The target is a metazoan peptidyl-tRNA hydrolase: MASTVQYVLVRSDLLDDLKWPIGAVIAQACHASTAALYLFRDDENTRKYTDNLDSMHKVVLACPSERELRAIHLKLTAASISHKLWMEQPEDIATALATKPYPKAEIASFFKHLKLYK

The starting binder is a nanobody, numbered sequentially along its chain: QVQLQESGGGLVQAGGSLRLSCAASGNTFSVNIYGWYRQAPGKERELVASIASDGFLYYADSVKGRFTISRDNAKNTVYLQMNSLKPEDTAVYYCAAVIVDDRLPSRGFGSPNGYWGQGTQVTVSS

Computed backbone of the complex, before any changes:
């Protein structure tokens, strides 16, 4: 029985280097997560995920830079892994990325070099 | 606009090899990912292999070790070398290209920013 999760990547350099308020950083994760769930809402994995509201597990990872976030975005696209890269306005920079829900085993390898955002 | 034309398909015996070619034209400078999909009769189209502009390679588990994707930038051509072919590899093979748009949802090659060739038949006899 595969555990279904949503991966959410958040740029840790927003807080650490750019000194964004923590609430603004958290909002980026929320933007990406919400957008991915809505955009892929007709997918069977997403329907199962949202049908069980008390068990919508997320894996939240720290991504050290915009360059790394965009590199992961390219790899996910090349592997046909459905996701949303969040572009924050007015800055016009990528800040976060969220997959649609997947069985963890199917996509975890794409993120093995990243750590949980503690 | 990107146009893709596949070639190199055909009939081959099991254990044999084929090399598929995909000639790309139009706005090829903007393409970030090329890939090969296949569709067997009665089955869903599946991603076989892809190559990204940064050199990242993806292969489906069913073809790892047997198939190799490569790119010749001077010729705007993408190749799929298929070795140790099996009857299960019989399908129409499609070349696909993606221009990554950071403002759109990424659904891989089936997204609004994806382009497809018309396909080339590969038949592997036992």
């Amino acid at each position: 029985m595969a555990s279904t999760v949503q991966y959410v990547l958040v740029r840790s350099d927003l807080l650490d280097d750019l000194k964004w308020p923590i609430g603004a950083v958290i909002a980026q994760a929320c933007h990406a997560s919400t957008a991915a769930l809505y955009l892929f809402r007709d997918d069977e994995n997403t329907r199962k995920y949202t049908d069980n509201l008390d068990s919508m597990h997320k894996v939240v990872l720290a991504c050290p830079s915009e360059r790394e976030l965009r590199a992961i975005h390219l790899k996910l696209t090349a592997a046909s892994i459905s996701h949303k890269l969040w572009m924050e306005q007015p800055e016009d920079i990528a800040t976060a990325l969220a997959t649609k829900p997947y069985p963890k085993a199917e996509i975890a390898s794409f993120f093995k070099h990243l750590k949980l955002y503690k | 606009q990107v146009q893709l034309q596949e070639s190199g398909g055909g009939l081959v015996q099991a254990g044999g090899s084929l090399r598929l070619s995909c000639a790309a034209s139009g706005n090829t400078f903007s393409v970030n990912i090329y890939g090969w999909y296949r569709q067997a009769p009665g089955k869903e189209r599946e991603l076989v292999a892809s190559i990204a502009s940064d050199g990242f390679l993806y292969y489906a588990d069913s073809v790892k070790g047997r198939f190799t994707i490569s790119r010749d930038n001077a010729k705007n051509t993408v190749y799929l070398q298929m070795n140790s072919l099996k009857p299960e590899d019989t399908a129409v093979y499609y070349c696909a290209a993606v221009i990554v748009d950071d403002r759109l949802p990424s659904r891989g090659f089936g997204s609004p920013n994806g382009y497809w060739g018309q396909g080339t038949q590969v038949t592997v006899s036992s």

All structures and binding effects described here are computed estimates, which only experiments could confirm.

## Candidate 1: positions 50 and 107

The nanobody receives two changes, serine 50 to isoleucine and arginine 107 to methionine. Ser50, in CDR2, rests against the target's Ala78 and hydrogen bonds to its backbone. Arg107, in CDR3, bonds to the backbone of target Leu39 and lies against Phe40.

The candidate is predicted to bind much more weakly than its parent, the starting design. No reliable pose emerges. Isoleucine may be too bulky so close to the target helix, though methionine could also contribute.

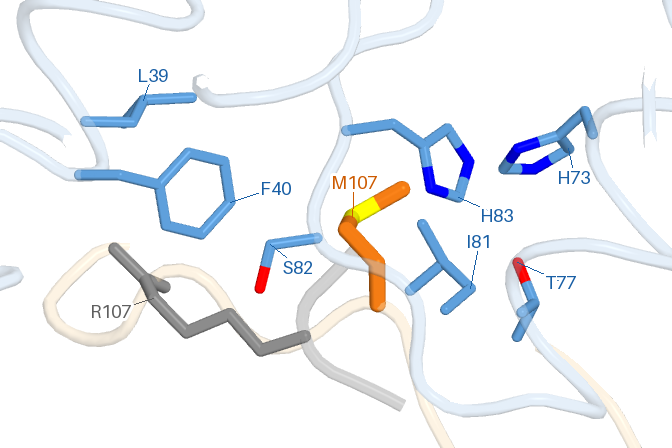
Arginine 107 to methionine near target Leu39 and Phe40, with the old side chain gray, the new one orange and target residues blue. Here and below, any dashes link polar atoms that lie close in one sampled model; the text goes by what most predictions agree on, which may be fewer bonds.

## Candidate 2: positions 32 and 103

Here the changes are asparagine 32 to aspartate and arginine 103 to glycine. Asn32, in CDR1, only grazes target Leu74. Arg103, in CDR3, makes a backbone hydrogen bond to target Lys84 and a salt bridge with Asp92.

Predicted binding is far weaker, and the nanobody cannot be placed with confidence. Glycine is the likelier cause, since it removes a long, charged side chain and may loosen the loop.

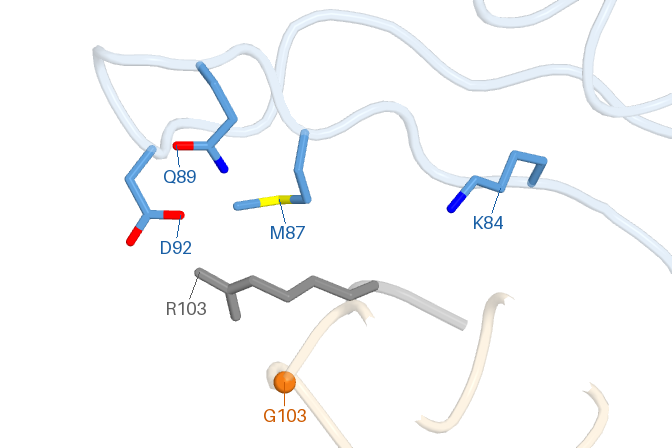
Arginine 103 to glycine, overlaid on the parent's pose near target Lys84 and Asp92.

## Candidate 3: positions 103 and 105

This candidate combines arginine 103 to proline with proline 105 to glycine. In the parent, Arg103 engages target Lys84 and Asp92, while Pro105 sits against target Leu39.

The pair is computed to be highly unfavorable, leaving no dependable pose. Proline restricts the backbone and glycine frees it, so together they may reshape this stretch of CDR3.

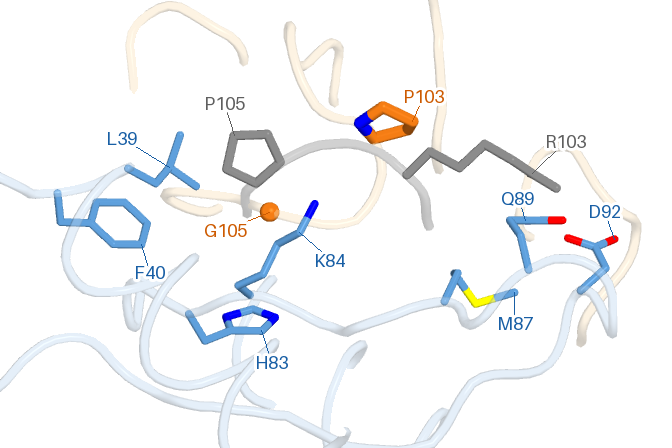
Arginine 103 to proline and proline 105 to glycine, with target Leu39, Lys84 and Asp92.

## Candidate 4: positions 56 and 106

The changes are phenylalanine 56 to tyrosine and serine 106 to threonine. Phe56, in CDR2, covers target Lys75 and Ala78. Ser106 hydrogen bonds to target Thr77 and lies against His83, with which it shares a backbone-to-backbone bond.

Both together are predicted to be tolerated, with binding about unchanged, and the parent stays. Tyr56 keeps the same partners. Thr106 trades the bond to target Thr77 for packing but retains both interactions with His83. The close likeness of old and new side chains probably explains the tolerance.

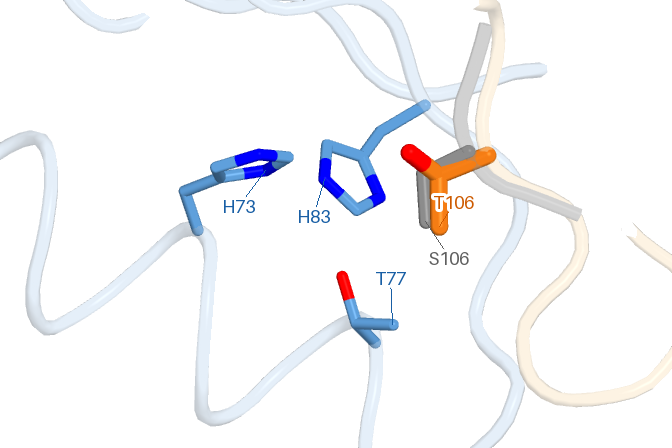
Serine 106 to threonine beside target His73, Thr77 and His83.

## Candidate 5: positions 50 and 104

Serine 50 to threonine is paired with leucine 104 to glutamine. Ser50 bonds to the backbone of target Ala78, whereas Leu104 just brushes target Lys84.

This variant is predicted to bind far more weakly, and its placement is uncertain. Threonine keeps a hydroxyl but branches like isoleucine, so position 50 may lack room for a branch. Alternatively, Leu104 may help support its own loop.

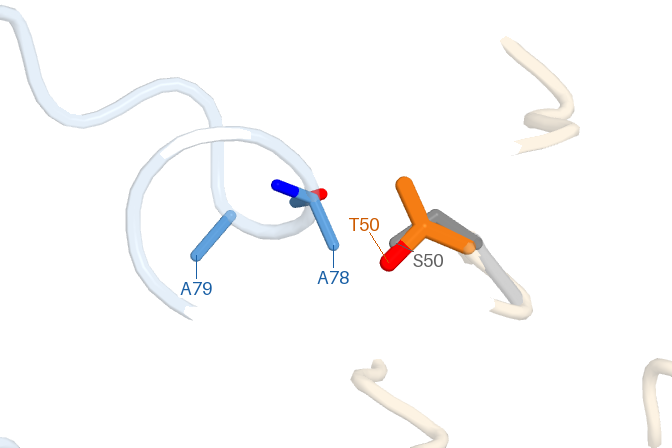
Serine 50 to threonine, laid onto the parent's pose beside target Ala78 and Ala79.

## Candidate 6: positions 33 and 108

Next come isoleucine 33 to threonine and glycine 108 to glutamate. Ile33, in CDR1, nestles against Leu74, Thr77 and Ala78 on the target helix. Gly108 has only marginal contact with target Thr77 and Ser80.

The combination is predicted to be severely damaging and yields no trustworthy pose. Threonine offers less nonpolar surface to a largely hydrophobic patch, and glutamate may not suit a backbone shaped around glycine. Either could be responsible.

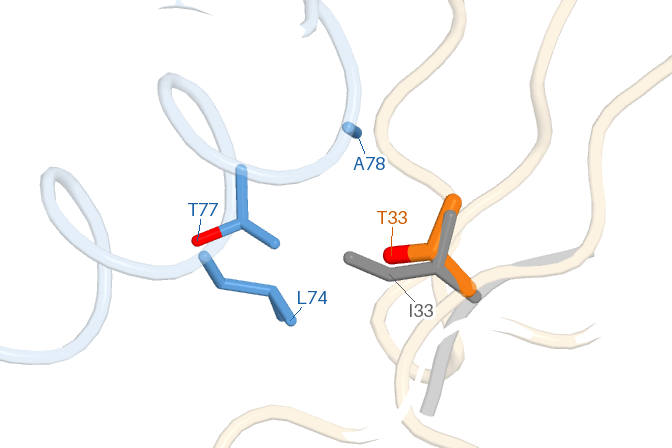
Isoleucine 33 to threonine, superimposed on the parent's pose at target Leu74, Thr77 and Ala78.

## Candidate 7: positions 32 and 107

Asparagine 32 to aspartate is now joined by arginine 107 to threonine. Asn32 skims target Leu74, and Arg107 contacts target Phe40 and the backbone of Leu39.

The candidate is predicted to bind more tightly and becomes the parent, carrying both changes forward. Asp32 remains peripheral. Thr107 still meets target Phe40, but the bond to Leu39 disappears, as does the salt bridge from binder Arg103 to target Asp92. The contacts do not explain the gain, and neither change can claim it alone. The result does strengthen the suspicion that glycine caused the loss in candidate 2.

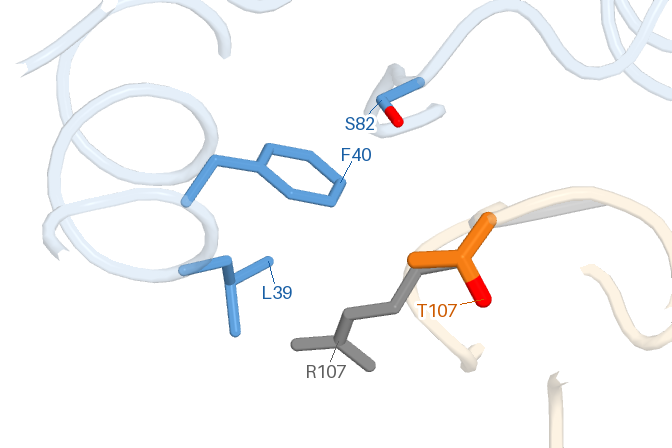
Arginine 107 to threonine near target Leu39, Phe40 and Ser82.

## Candidate 8: positions 106 and 109

The new parent receives serine 106 to asparagine and phenylalanine 109 to proline. Ser106 bonds to target Thr77 and His83, while Phe109 lightly touches target Thr77 and Ala78.

Predicted binding is much weaker. Asn106 keeps the backbone bond to target His83 and packs against both partners, but loses the bond to Thr77. Pro109 merely grazes target Ser80. Since threonine lost the same bond without apparent cost, asparagine's larger size or proline's constraint on the loop seems a better explanation.

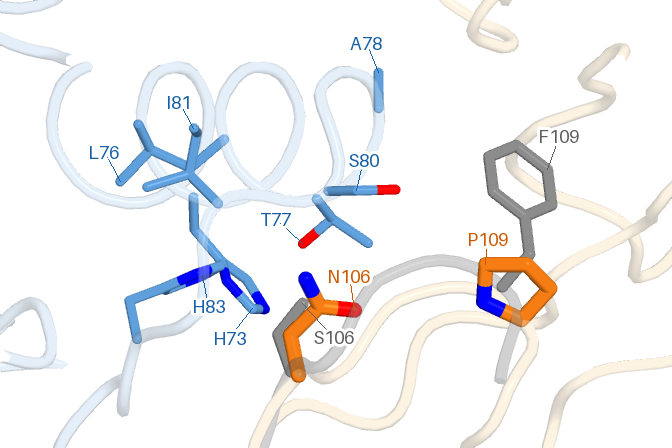
Serine 106 to asparagine and phenylalanine 109 to proline, near target Thr77, Ser80 and His83.

## Candidate 9: positions 56 and 105

This candidate carries phenylalanine 56 to leucine and proline 105 to lysine. The ring of Phe56 lies over target Lys75 and Ala78, and that of Pro105 meets target Leu39.

The changes are computed to be strongly unfavorable, with no convincing pose. Leucine lacks the flat face that phenylalanine and tyrosine share, while lysine puts a flexible, charged chain at a nonpolar contact. Both may matter.

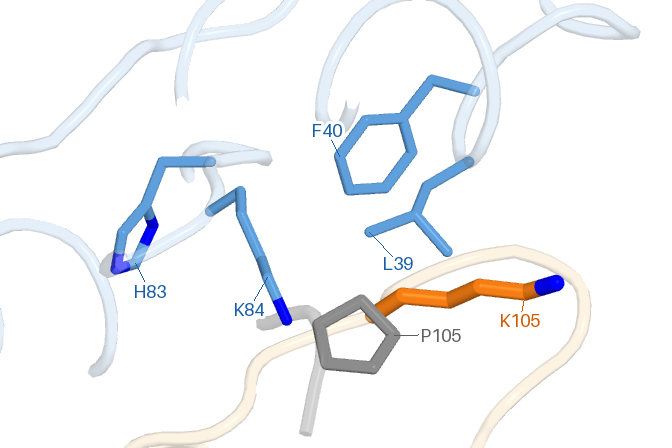
Proline 105 to lysine near target Leu39, Phe40 and Lys84.

## Candidate 10: positions 105 and 109

Proline 105 to arginine is combined with phenylalanine 109 to threonine. Pro105 rests on target Leu39, and Phe109 sits at the fringe of target Thr77 and Ala78.

The nanobody is predicted to bind much more weakly and finds no well-defined position. Losing both rings may leave CDR3 less able to hold its binding shape.

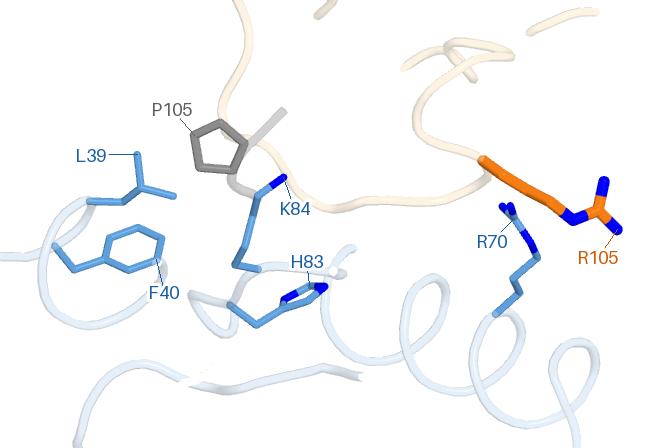
Proline 105 to arginine, overlaid on the parent's pose near target Leu39 and Phe40.

## Candidate 11: positions 102 and 106

The changes are aspartate 102 to serine and serine 106 to isoleucine. Asp102, in CDR3, forms a salt bridge with target Arg70 and lies against Leu85 and Met87. Ser106 bonds to target Thr77 and the His83 backbone.

Predicted binding is weaker. Ser102 makes only a hydrogen bond to target Arg70 and keeps Met87 but loses Leu85. Ile106 presses against target His73, Thr77 and His83 without either hydrogen bond, and binder Val100 gains contact with target Thr77. The added packing apparently cannot repay the lost charge pair and backbone bond.

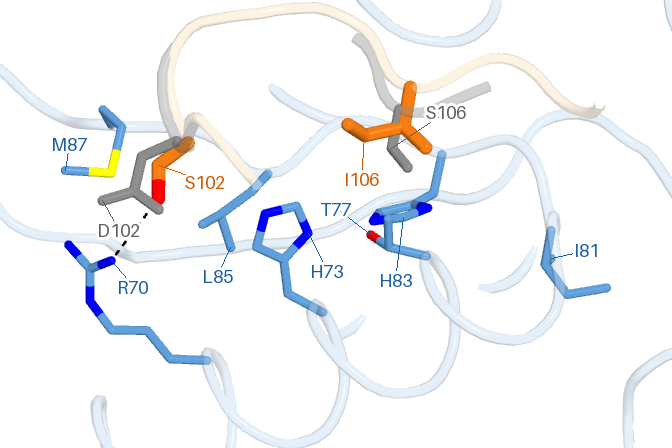
Aspartate 102 to serine and serine 106 to isoleucine, with target Arg70, Thr77, His83 and Met87.

## Candidate 12: positions 52 and 102

Alanine 52 to isoleucine accompanies aspartate 102 to glutamine. Ala52, in CDR2, touches target Leu74, and Asp102 pairs with target Arg70 beside Leu85 and Met87.

This pair is computed to be unfavorable. Gln102 keeps the packing, but a hydrogen bond replaces the salt bridge. Ile52 spreads over target Leu74, Lys75 and Ala78. Although binder Val100 now reaches target Leu74, binder Ile33 and Asp54 lose it, and binder Phe56 loses target Ala78. Isoleucine may be displacing its neighbors, and the missing charge at 102 could add to the cost.

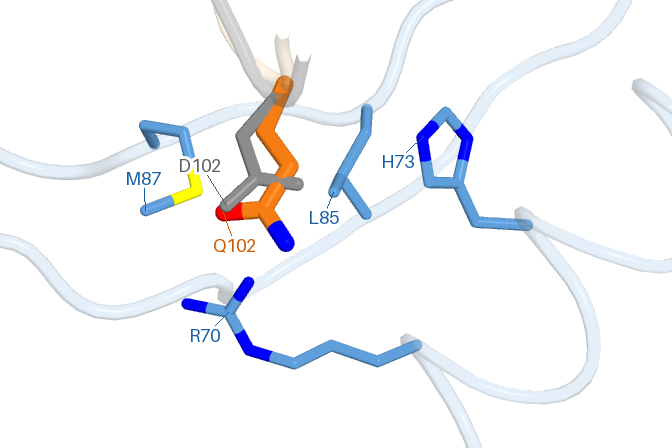
Aspartate 102 to glutamine beside target Arg70, Leu85 and Met87.

## Candidate 13: positions 56 and 107

Phenylalanine 56 to tyrosine returns, this time with threonine 107 to leucine. Phe56 contacts target Lys75 and Ala78, and Thr107 contacts target Phe40.

The candidate is predicted to bind more weakly. Both new residues keep the old partners, so the contacts offer no explanation. Tyrosine's apparent tolerance in candidate 4 points tentatively to leucine.

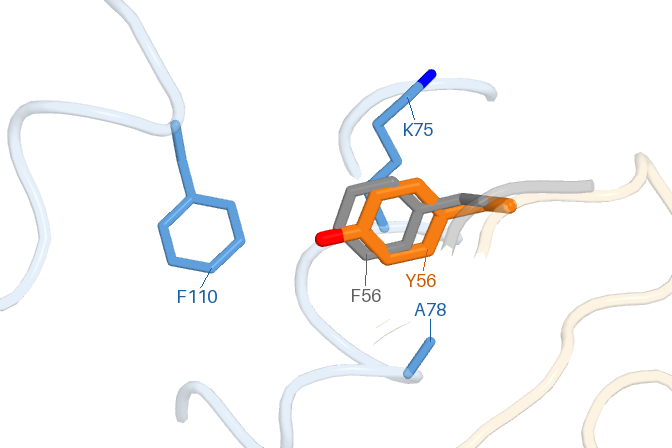
Phenylalanine 56 to tyrosine near target Lys75, Ala78 and Phe110.

## Candidate 14: positions 56 and 105

Here phenylalanine 56 to isoleucine comes with proline 105 to arginine. In the parent, Phe56 leans on target Lys75 and Ala78, and Pro105 on target Leu39.

These changes are predicted to be very damaging, and no credible pose results. The pattern echoes candidate 9, suggesting a need for the aromatic ring, the rigid proline or both.

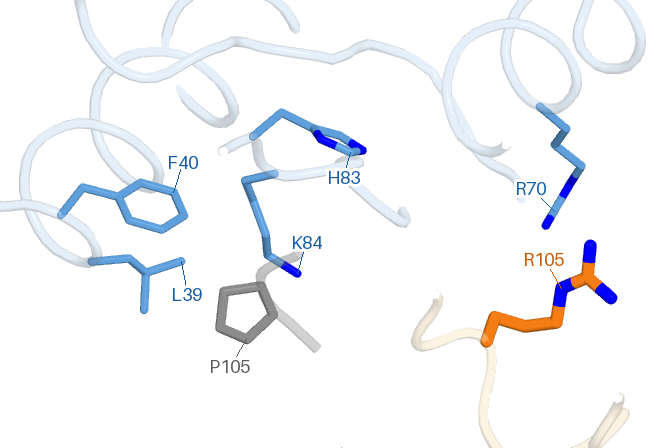
Proline 105 to arginine, laid onto the parent's pose with target Leu39, Phe40 and Lys84.

## Candidate 15: positions 58 and 109

This candidate has tyrosine 58 to phenylalanine and phenylalanine 109 to tyrosine. Tyr58, in CDR2, lies against target Ala79 and Phe110, while Phe109 grazes target Thr77 and Ala78.

The pair is predicted to be advantageous, and both changes pass into a new parent. Phe58 keeps the same partners, Tyr109 brushes target Ser80, and binder Arg103 regains its salt bridge with target Asp92. Dropping a hydroxyl may suit the nonpolar patch at 58, and adding one at 109 may subtly adjust CDR3. Their contributions cannot be separated.

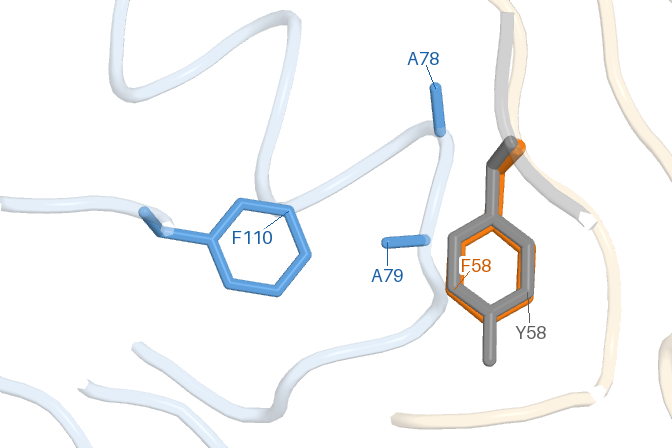
Tyrosine 58 to phenylalanine beside target Ala78, Ala79 and Phe110.

## Candidate 16: positions 103 and 107

The changes are arginine 103 to glutamate and threonine 107 to serine. Arg103 bonds to target Lys84 and Asp92, and Thr107 rests against target Phe40.

Predicted binding is far weaker, with no secure placement. Glutamate would probably repel target Asp92, and serine has less surface to offer Phe40.

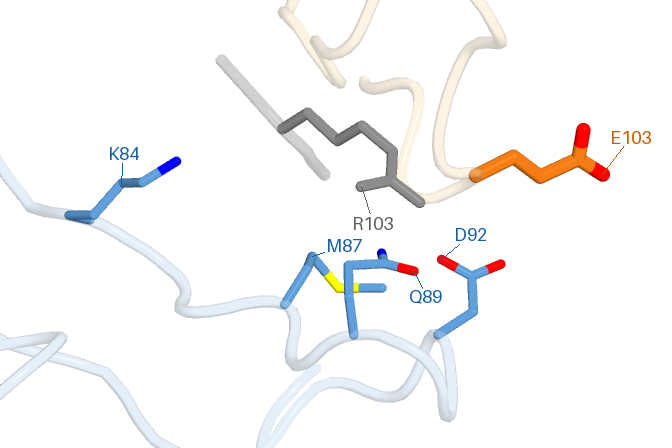
Arginine 103 to glutamate, superimposed on the parent's pose near target Lys84 and Asp92.

## Candidate 17: positions 58 and 103

Phenylalanine 58 to glycine is paired with arginine 103 to serine. Phe58 covers target Ala79 and Phe110, while Arg103 engages target Lys84 and Asp92.

The result is computed to be highly unfavorable, and the pose is unresolved. Removing two large side chains probably weakens both the helix contact and the strand contact.

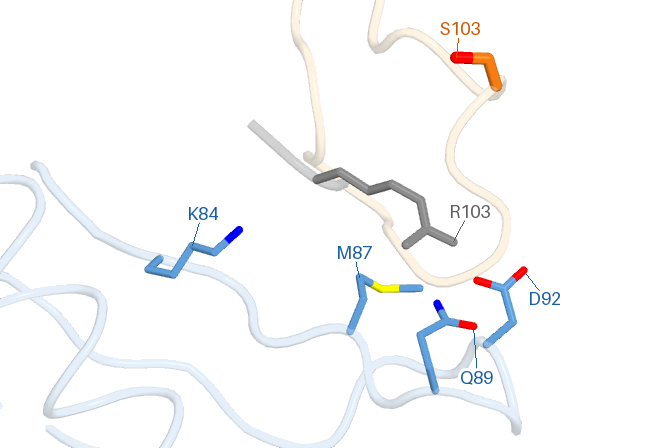
Arginine 103 to serine, overlaid on the parent's pose near target Lys84, Gln89 and Asp92.

## Candidate 18: positions 98 and 103

This candidate combines valine 98 to threonine with arginine 103 to threonine. Val98, in CDR3, scarcely reaches target Thr77, whereas Arg103 bonds to target Lys84 and Asp92.

It is predicted to bind much more weakly, without a reliable pose. Thr98 may contribute, but every candidate replacing Arg103 has fared this way. Because candidate 7 improved without the salt bridge, arginine may offer more than that bond, perhaps through its length or overall charge.

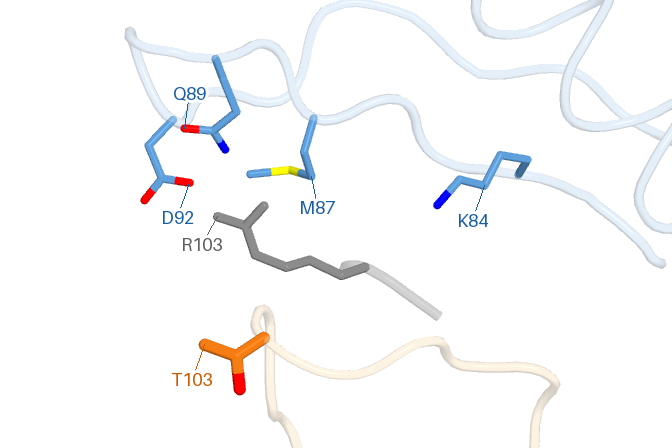
Arginine 103 to threonine, laid onto the parent's pose near target Lys84, Met87 and Asp92.

## What the target wants

The best design is candidate 15, which carries asparagine 32 to aspartate, tyrosine 58 to phenylalanine, arginine 107 to threonine and phenylalanine 109 to tyrosine. It is predicted to bind much more tightly than the starting nanobody, with moderate confidence in the modelled interface.

Its sequence is: QVQLQESGGGLVQAGGSLRLSCAASGNTFSVDIYGWYRQAPGKERELVASIASDGFLFYADSVKGRFTISRDNAKNTVYLQMNSLKPEDTAVYYCAAVIVDDRLPSTGYGSPNGYWGQGTQVTVSS

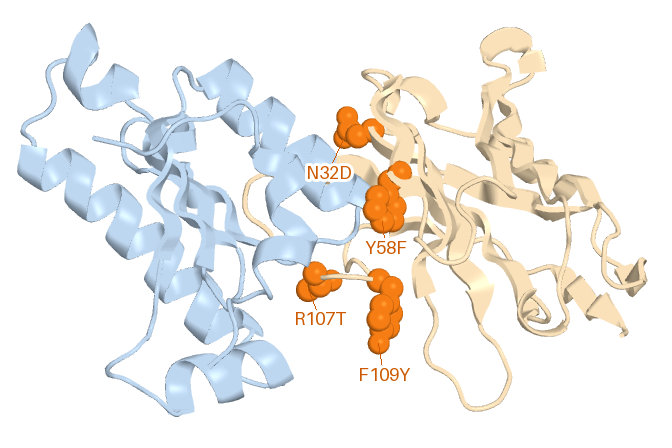
The final complex, with the target pale blue, the binder pale orange and the changed side chains as orange spheres.

Changes were always tested in pairs, so preferences at single positions are inferences. Against the target helix spanning Leu74 to Ala79, the predictions favor a binder with nonpolar Ile33, small residues at 50 and 52, and aromatic rings at 56 and 58. Binder Asp54 complements this packing with a salt bridge to target Lys75.

In CDR3, they favor a negative charge at 102 facing target Arg70, arginine at 103 near target Lys84 and Asp92, and proline at 105 against target Leu39. Position 106 suits serine or threonine, both of which preserve the backbone bond to target His83. Threonine at 107 serves against target Phe40, and an aromatic residue is preferred at 109 despite its slight contact.

The predictions argue against adding bulk at 50, 52 or 106, removing the charges at 102 or 103, and replacing the proline or aromatic rings with unlike side chains. This target appears to reward a close fit and a well-held CDR3 more than extra hydrophobic contact.